# Shaping a minibinder for an Amphibacillus iron-sulfur cluster biosynthesis protein

The starting design is a helical minibinder of 91 residues that rests two helices against its target, an iron-sulfur cluster biosynthesis family protein from Amphibacillus. All structures and binding outcomes here are computed, not measured.

Target, possibly one domain of the protein: MKLIIDSQATARLKSYQTEAKPYLLLYFDSSGCQCTVTGTPTLRFTAKVEKSYHIVEQANFCVYISDFDQMFFEDVVELKDLAYGFKLTSPSGLLNPMIPNQHLLNENEKVVKANEKI

Starting design: SKNFYREMRKVFKKIKKIKSWEEIIDILMKFLKNESEEIRELFEKIFKEFRKNGKSRASLLYFFYKIMLKYENKSEEEIIEELREILEQLQ

The two are predicted to dock like this:
Amino acid sequence: MKLIIDSQATARLKSYQTEAKPYLLLYFDSSGCQCTVTGTPTLRFTAKVEKSYHIVEQANFCVYISDFDQMFFEDVVELKDLAYGFKLTSPSGLLNPMIPNQHLLNENEKVVKANEKI
Amino acid sequence: SKNFYREMRKVFKKIKKIKSWEEIIDILMKFLKNESEEIRELFEKIFKEFRKNGKSRASLLYFFYKIMLKYENKSEEEIIEELREILEQLQ
């Protein structure tokens, strides 16, 4: 599996990268869904690399994906720079139209209450 | 289960090479061939709504895997109710 990152996206990601969270994680975000069965492909910085993670080939960053999440992605994925975020695409089409800059900033956030089951 | 994981992993590798949403939906519907007509209709409507809403193929496969795991531990009536709720949210 390979992640292609354009030169402008590479430069902006390096400006967000920190010593505390130096690794990139490609994953499915299901936090926006009440039912937890729908998810959106996305990317973030992380401090932790699990033993079960696979290496995603990338020239400028150490990129990882869980064994589970890898099952749903194509072998090549591309990240492109946008004015207010990043666009994630694959050969079959659009994966994420805009990953917000907030996802890629290594800032401490307040704990957000998980979606409650009704 | 381990068998469901291994089977789905093989199927999803094949789907990665397919361009057509119709072909992908046909493949997924084959896993539902022994399900009731109501369940099959709900899944087919949901798959079409994913496409209509501009969801990725990756999100479709993620949905299918996760919902089929829930199916193993729930009654048919519970699954029908859940599928109706999901369809309603997508529409």

Binder helix 1 follows a short target helix. The binder's Y5 and R9 bond to target D67, its F12 lies against target M71 and F72, and its K16 hydrogen-bonds to the backbone of target F73. On binder helix 4, Y62 nestles among target F28, V37, T38, G39 and F72, while Y65 covers target F68, M71 and F72. The binder's F63, K66 and I67 surround target V37.

Every mutation is in the binder, and each variant is compared with its parent, the best design so far.

## 1. R57N/A58F

Q: How would R57N/A58F change the interaction with the target?

A: It is predicted to weaken it greatly. In the parent, these helix 4 residues rest on target S92 and F28, respectively. The variant has no reliable pose. A phenylalanine ring may not fit where alanine sat, but the two mutations cannot be separated here.

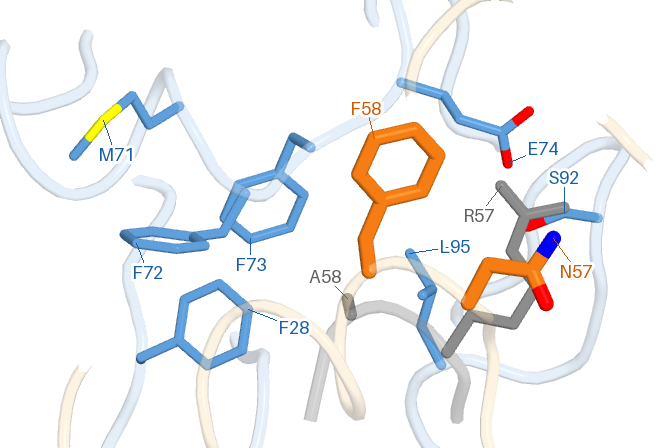
R57N/A58F near target F28, F72 and S92, with old side chains gray, new ones orange and target residues blue. Throughout, dashed lines are the polar contacts of just the one model drawn; some don't hold up in repeat predictions, and the text doesn't count them.

## 2. K16Y/F50R

Q: Is K16Y/F50R predicted to bind tighter, looser or the same?

A: Far looser. The parent's K16 bonds to the backbone of target F73 and leans on target E74, while F50 in helix 3 only grazes target T38. No dependable pose emerges. Losing lysine's flexible reach to the backbone could be responsible, as could putting a charge in place of F50.

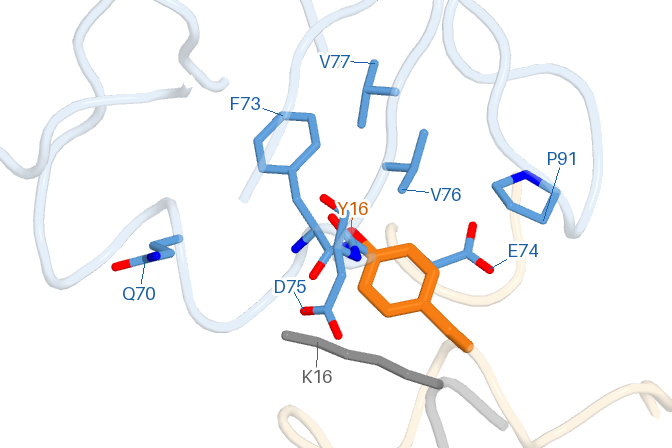
K16Y laid onto the parent's pose, near target Q70, F73 and E74.

## 3. K16S/R57L/F63Y

Q: What does K16S/R57L/F63Y do to the binder's affinity for the target?

A: It lowers predicted affinity sharply. The original residues touch target F73 and E74, S92, and V37, respectively, and the variant cannot be placed with confidence. Serine is probably too short to replace lysine's backbone bond, though either accompanying mutation may contribute.

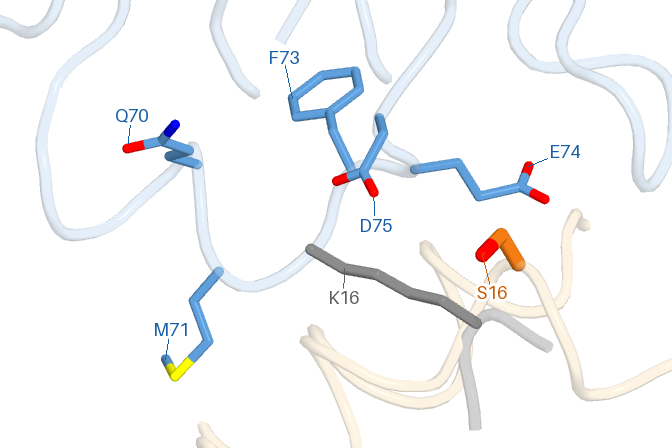
K16S laid onto the parent's pose, near target Q70, M71 and F73.

## 4. R9K/Y71K/E82L

Q: How is the thermodynamic favourability of binding affected by R9K/Y71K/E82L?

A: It is predicted to go up, and this variant becomes the parent. K9 keeps arginine's salt bridge to target D67 and its contact with target M71. Binder position 71 has no lasting target contact before or after, while L82 in helix 5 newly brushes target C35. The binder's K16 and K66 lose contact with target E74 and F68, respectively. These small shifts do not explain the gain.

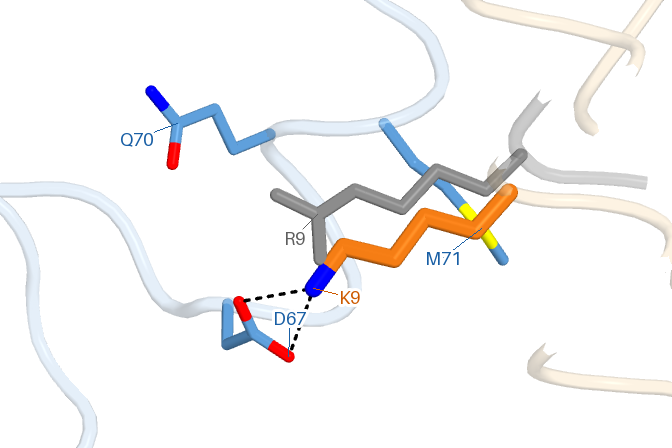
R9K beside target D67, Q70 and M71.

## 5. L61V

Q: How would L61V change the interaction with the target?

A: It would weaken it, according to the prediction. In helix 4, valine sits more firmly against target F72 than leucine did, and a few contacts appear elsewhere. However, binder K9 loses its salt bridge to target D67, and binder K16 loses a bond to the backbone of target Q70. The shorter, branched side chain may alter how the helices sit.

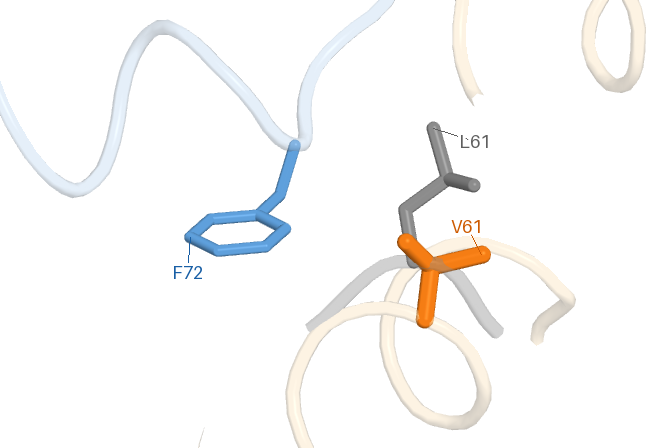
L61V beside target F72.

## 6. I67P

Q: What is the predicted verdict on I67P: tighter, looser or the same?

A: Much looser. Both residues only skim target V37, but binder F63 loses its packing on that valine, and binder K16 loses its packing on target F73. Proline cannot donate a backbone hydrogen bond, so it likely distorts helix 4.

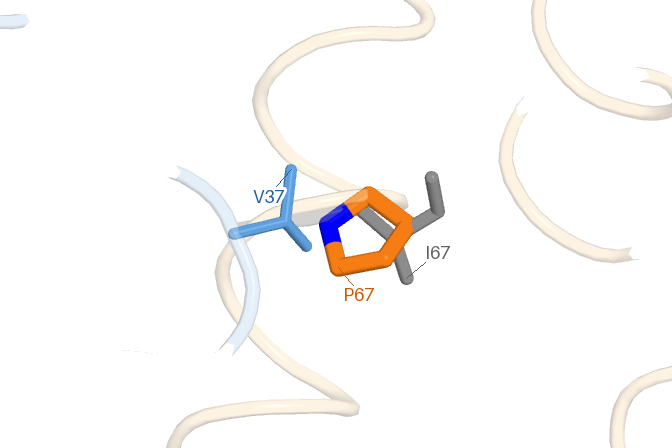
I67P beside target V37.

## 7. K55E

Q: What does K55E do to affinity for the target?

A: Nothing meaningful; predicted affinity holds steady, and the parent stays. K55, in the loop before helix 4, just brushes target L94, and glutamate makes no lasting contact. This parent appears to tolerate the charge reversal.

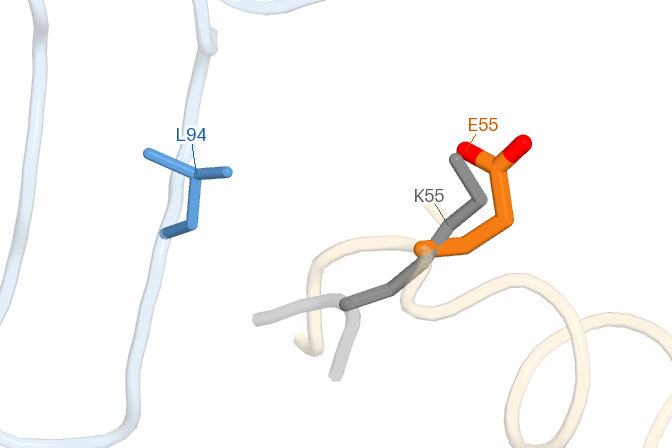
K55E near target L94.

## 8. S56D/R57K

Q: How does S56D/R57K affect the favourability of binding?

A: It is essentially unaffected in the prediction, so neither mutation is kept. D56 retains serine's backbone bond to target L94 and contact with target L95, and adds hydrogen bonds to target S90 and S92. K57 stays on target S92 and forms a salt bridge with target E74. Yet D56 also lies near E74, and repulsion between the two acids may offset the gains.

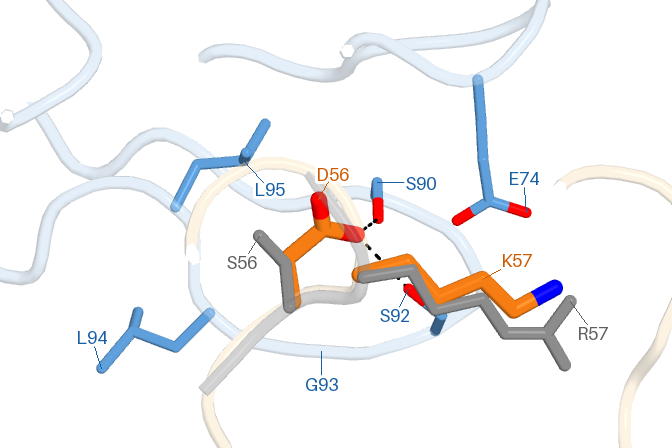
S56D/R57K among target E74, S90, S92, L94 and L95.

## 9. S56A

Q: How would S56A change the interaction with the target?

A: It likely wouldn't change the modelled strength, and the parent stays. Alanine keeps the contact with target L95 and adds one with target P41, but the backbone bond to target L94 disappears. A little nonpolar packing may compensate for the lost bond.

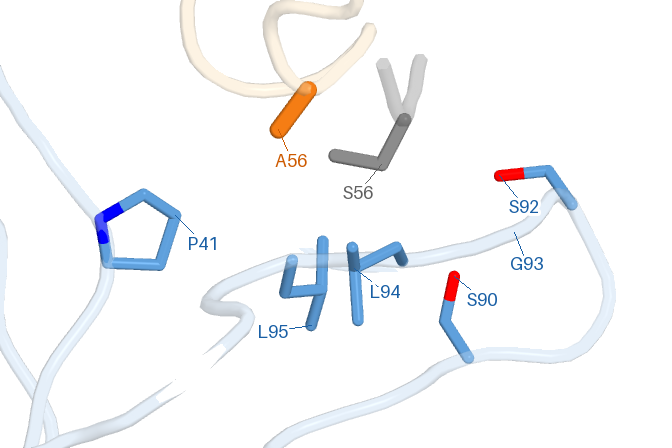
S56A near target P41, L94 and L95.

## 10. L61F/K66N

Q: Does L61F/K66N make predicted binding tighter, looser or the same?

A: Tighter, and both mutations carry forward. F61 only grazes target F72, as leucine did, and N66 rests on target V37, as lysine did. The difference appears at binder S56, which gains hydrogen bonds to target E74, S90 and S92. The pair may seat that loop better, though neither mutation can be credited alone.

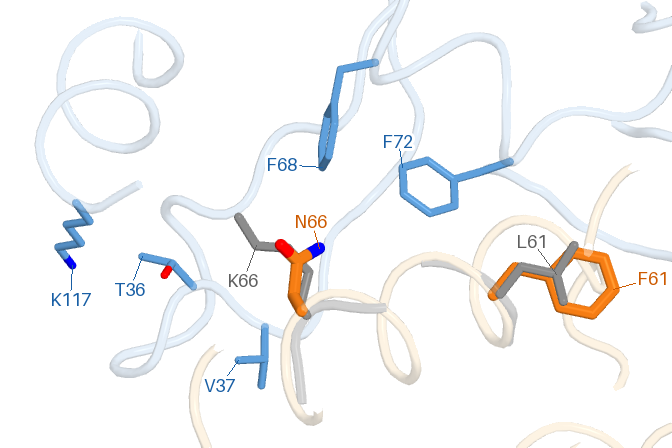
L61F/K66N near target V37, F68 and F72.

## 11. R57N

Q: What does R57N alone do to affinity?

A: It raises predicted affinity, giving a new parent. Asparagine keeps arginine's backbone hydrogen bond and packing with target S92, and binder I86 in helix 5 now reaches target V37. A long, charged side chain seems unnecessary here. This also casts suspicion on A58F in variant 1, although that parent was different.

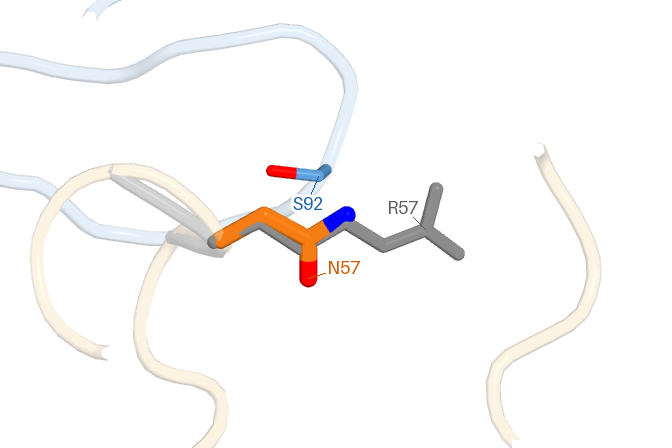
R57N beside target S92.

## 12. K55E

Q: How is the favourability of binding affected by K55E in the current parent?

A: It is predicted to fall steeply. Lysine now lightly touches target S92, G93 and L94, whereas glutamate brushes only S92. Binder S56 loses its bonds to target S90 and S92, and binder F63 comes off target V37. The same mutation was neutral in variant 7, before S56 gained those bonds, so the loop may now have more to lose.

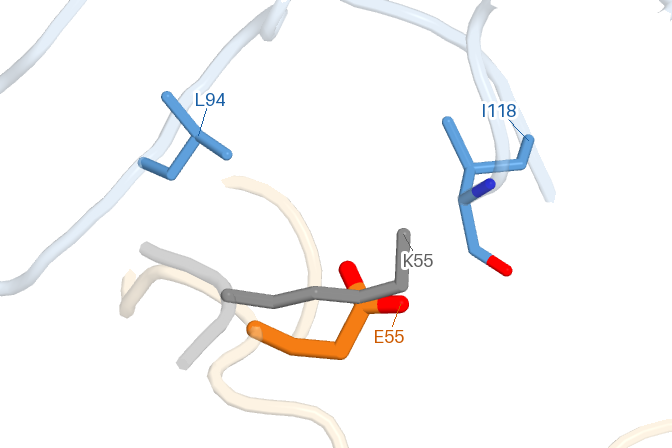
K55E near target L94 and I118.

## 13. F50Y/F63M/L69E

Q: How would F50Y/F63M/L69E change the interaction with the target?

A: Predicted binding stays about the same, so the parent is retained. Y50 gains a faint contact with target T38, M63 trades target V37 for T38, and binder position 69 still has no lasting target contact. Packing grows elsewhere, but binder K16 loses its bonds to the backbone of target Q70 and M71. Gains and losses may cancel.

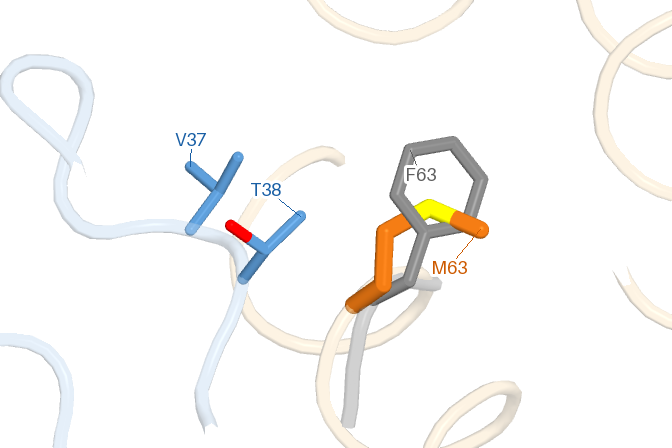
F63M beside target V37 and T38.

## 14. K16N/G54S/F63Y

Q: What is the verdict on K16N/G54S/F63Y: tighter, looser or the same?

A: Far looser in the prediction, with no trustworthy pose. In the parent, K16 bonds to the backbone of target Q70, M71 and F73, loop residue G54 pairs its backbone with target L94, and F63 rests on target V37. Asparagine lacks lysine's reach and charge, and serine may restrict the loop. F63Y also featured in variant 3, so the blame remains uncertain.

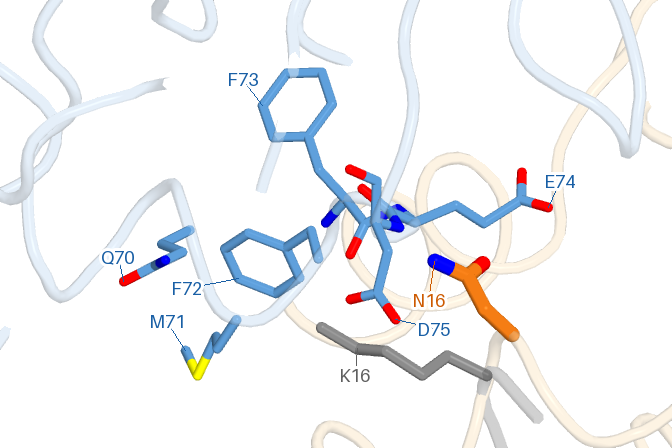
K16N laid onto the parent's pose, near target Q70, M71 and F73.

## 15. Y5W

Q: What does Y5W do to the binder's affinity?

A: It lowers the computed affinity. Tyrosine hydrogen-bonds to target D67 and lies against target F68, M71 and I118. Tryptophan loses the bond and only skims D67, F68 and M71. Its larger ring apparently cannot reproduce tyrosine's fit or replace its hydroxyl.

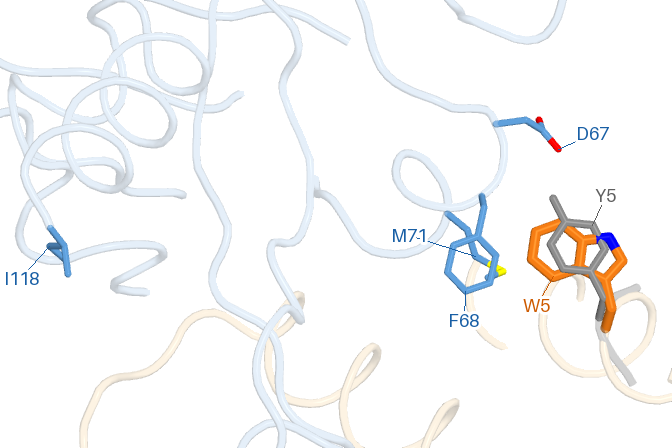
Y5W near target D67, F68, M71 and I118.

## 16. Y5E/N57F

Q: How does Y5E/N57F affect the thermodynamic favourability of binding?

A: It is predicted to go down. E5 still touches target F68 and M71, but replaces the hydrogen bond to target D67 with a nearby like charge. F57 keeps asparagine's contacts with target S92. Position 5 is therefore the likelier cause, though it is not isolated.

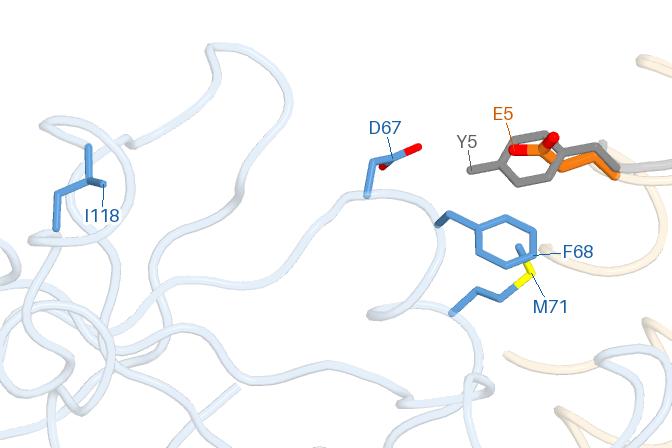
Y5E near target D67, F68, M71 and I118.

## The final design

Variant 11 is the best overall, carrying R9K/R57N/L61F/K66N/Y71K/E82L. It is predicted to bind far better than the starting design, with a confidently modelled interface.

Final sequence: SKNFYREMKKVFKKIKKIKSWEEIIDILMKFLKNESEEIRELFEKIFKEFRKNGKSNASLFYFFYNIMLKKENKSEEEIIELLREILEQLQ

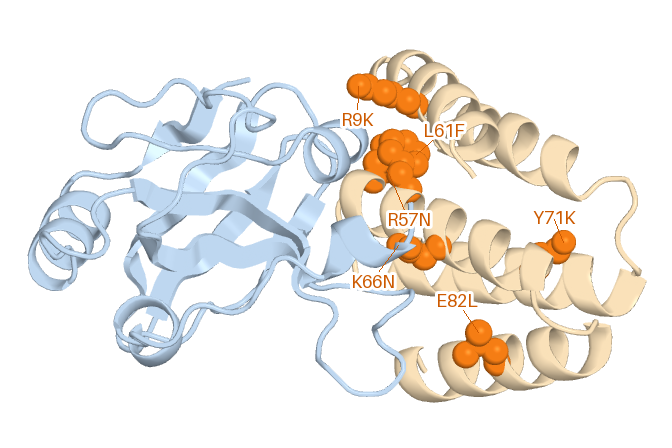
The final complex, with the target pale blue, the binder pale orange and the mutated side chains as orange spheres.

## What this target wants

The predictions favor aromatic cover for the target's nonpolar patch. Binder F12 and Y65 lie on target M71 and F72, and binder Y62 spans target F28, F72 and the V37 loop. Binder F63, N66, I67, K70 and I86 enclose target V37.

Along helix 1, they favor tyrosine at position 5 and a positive charge at 9, both facing target D67. Lysine at 16 reaches the target backbone at Q70, M71 and F73. Every variant replacing it fared far worse, though each carried other mutations.

Against target S90 to L95, they favor backbone pairing through binder G54 and S56, a small hydrogen-bonding side chain at 56, and asparagine over arginine at 57.

They disfavor proline within helix 4, valine at 61, tryptophan at 5, and glutamate at 55 once the neighbouring S56 bonds have formed. Bulk at 58 and an acid facing target D67 also look risky, though both were tried only in combination.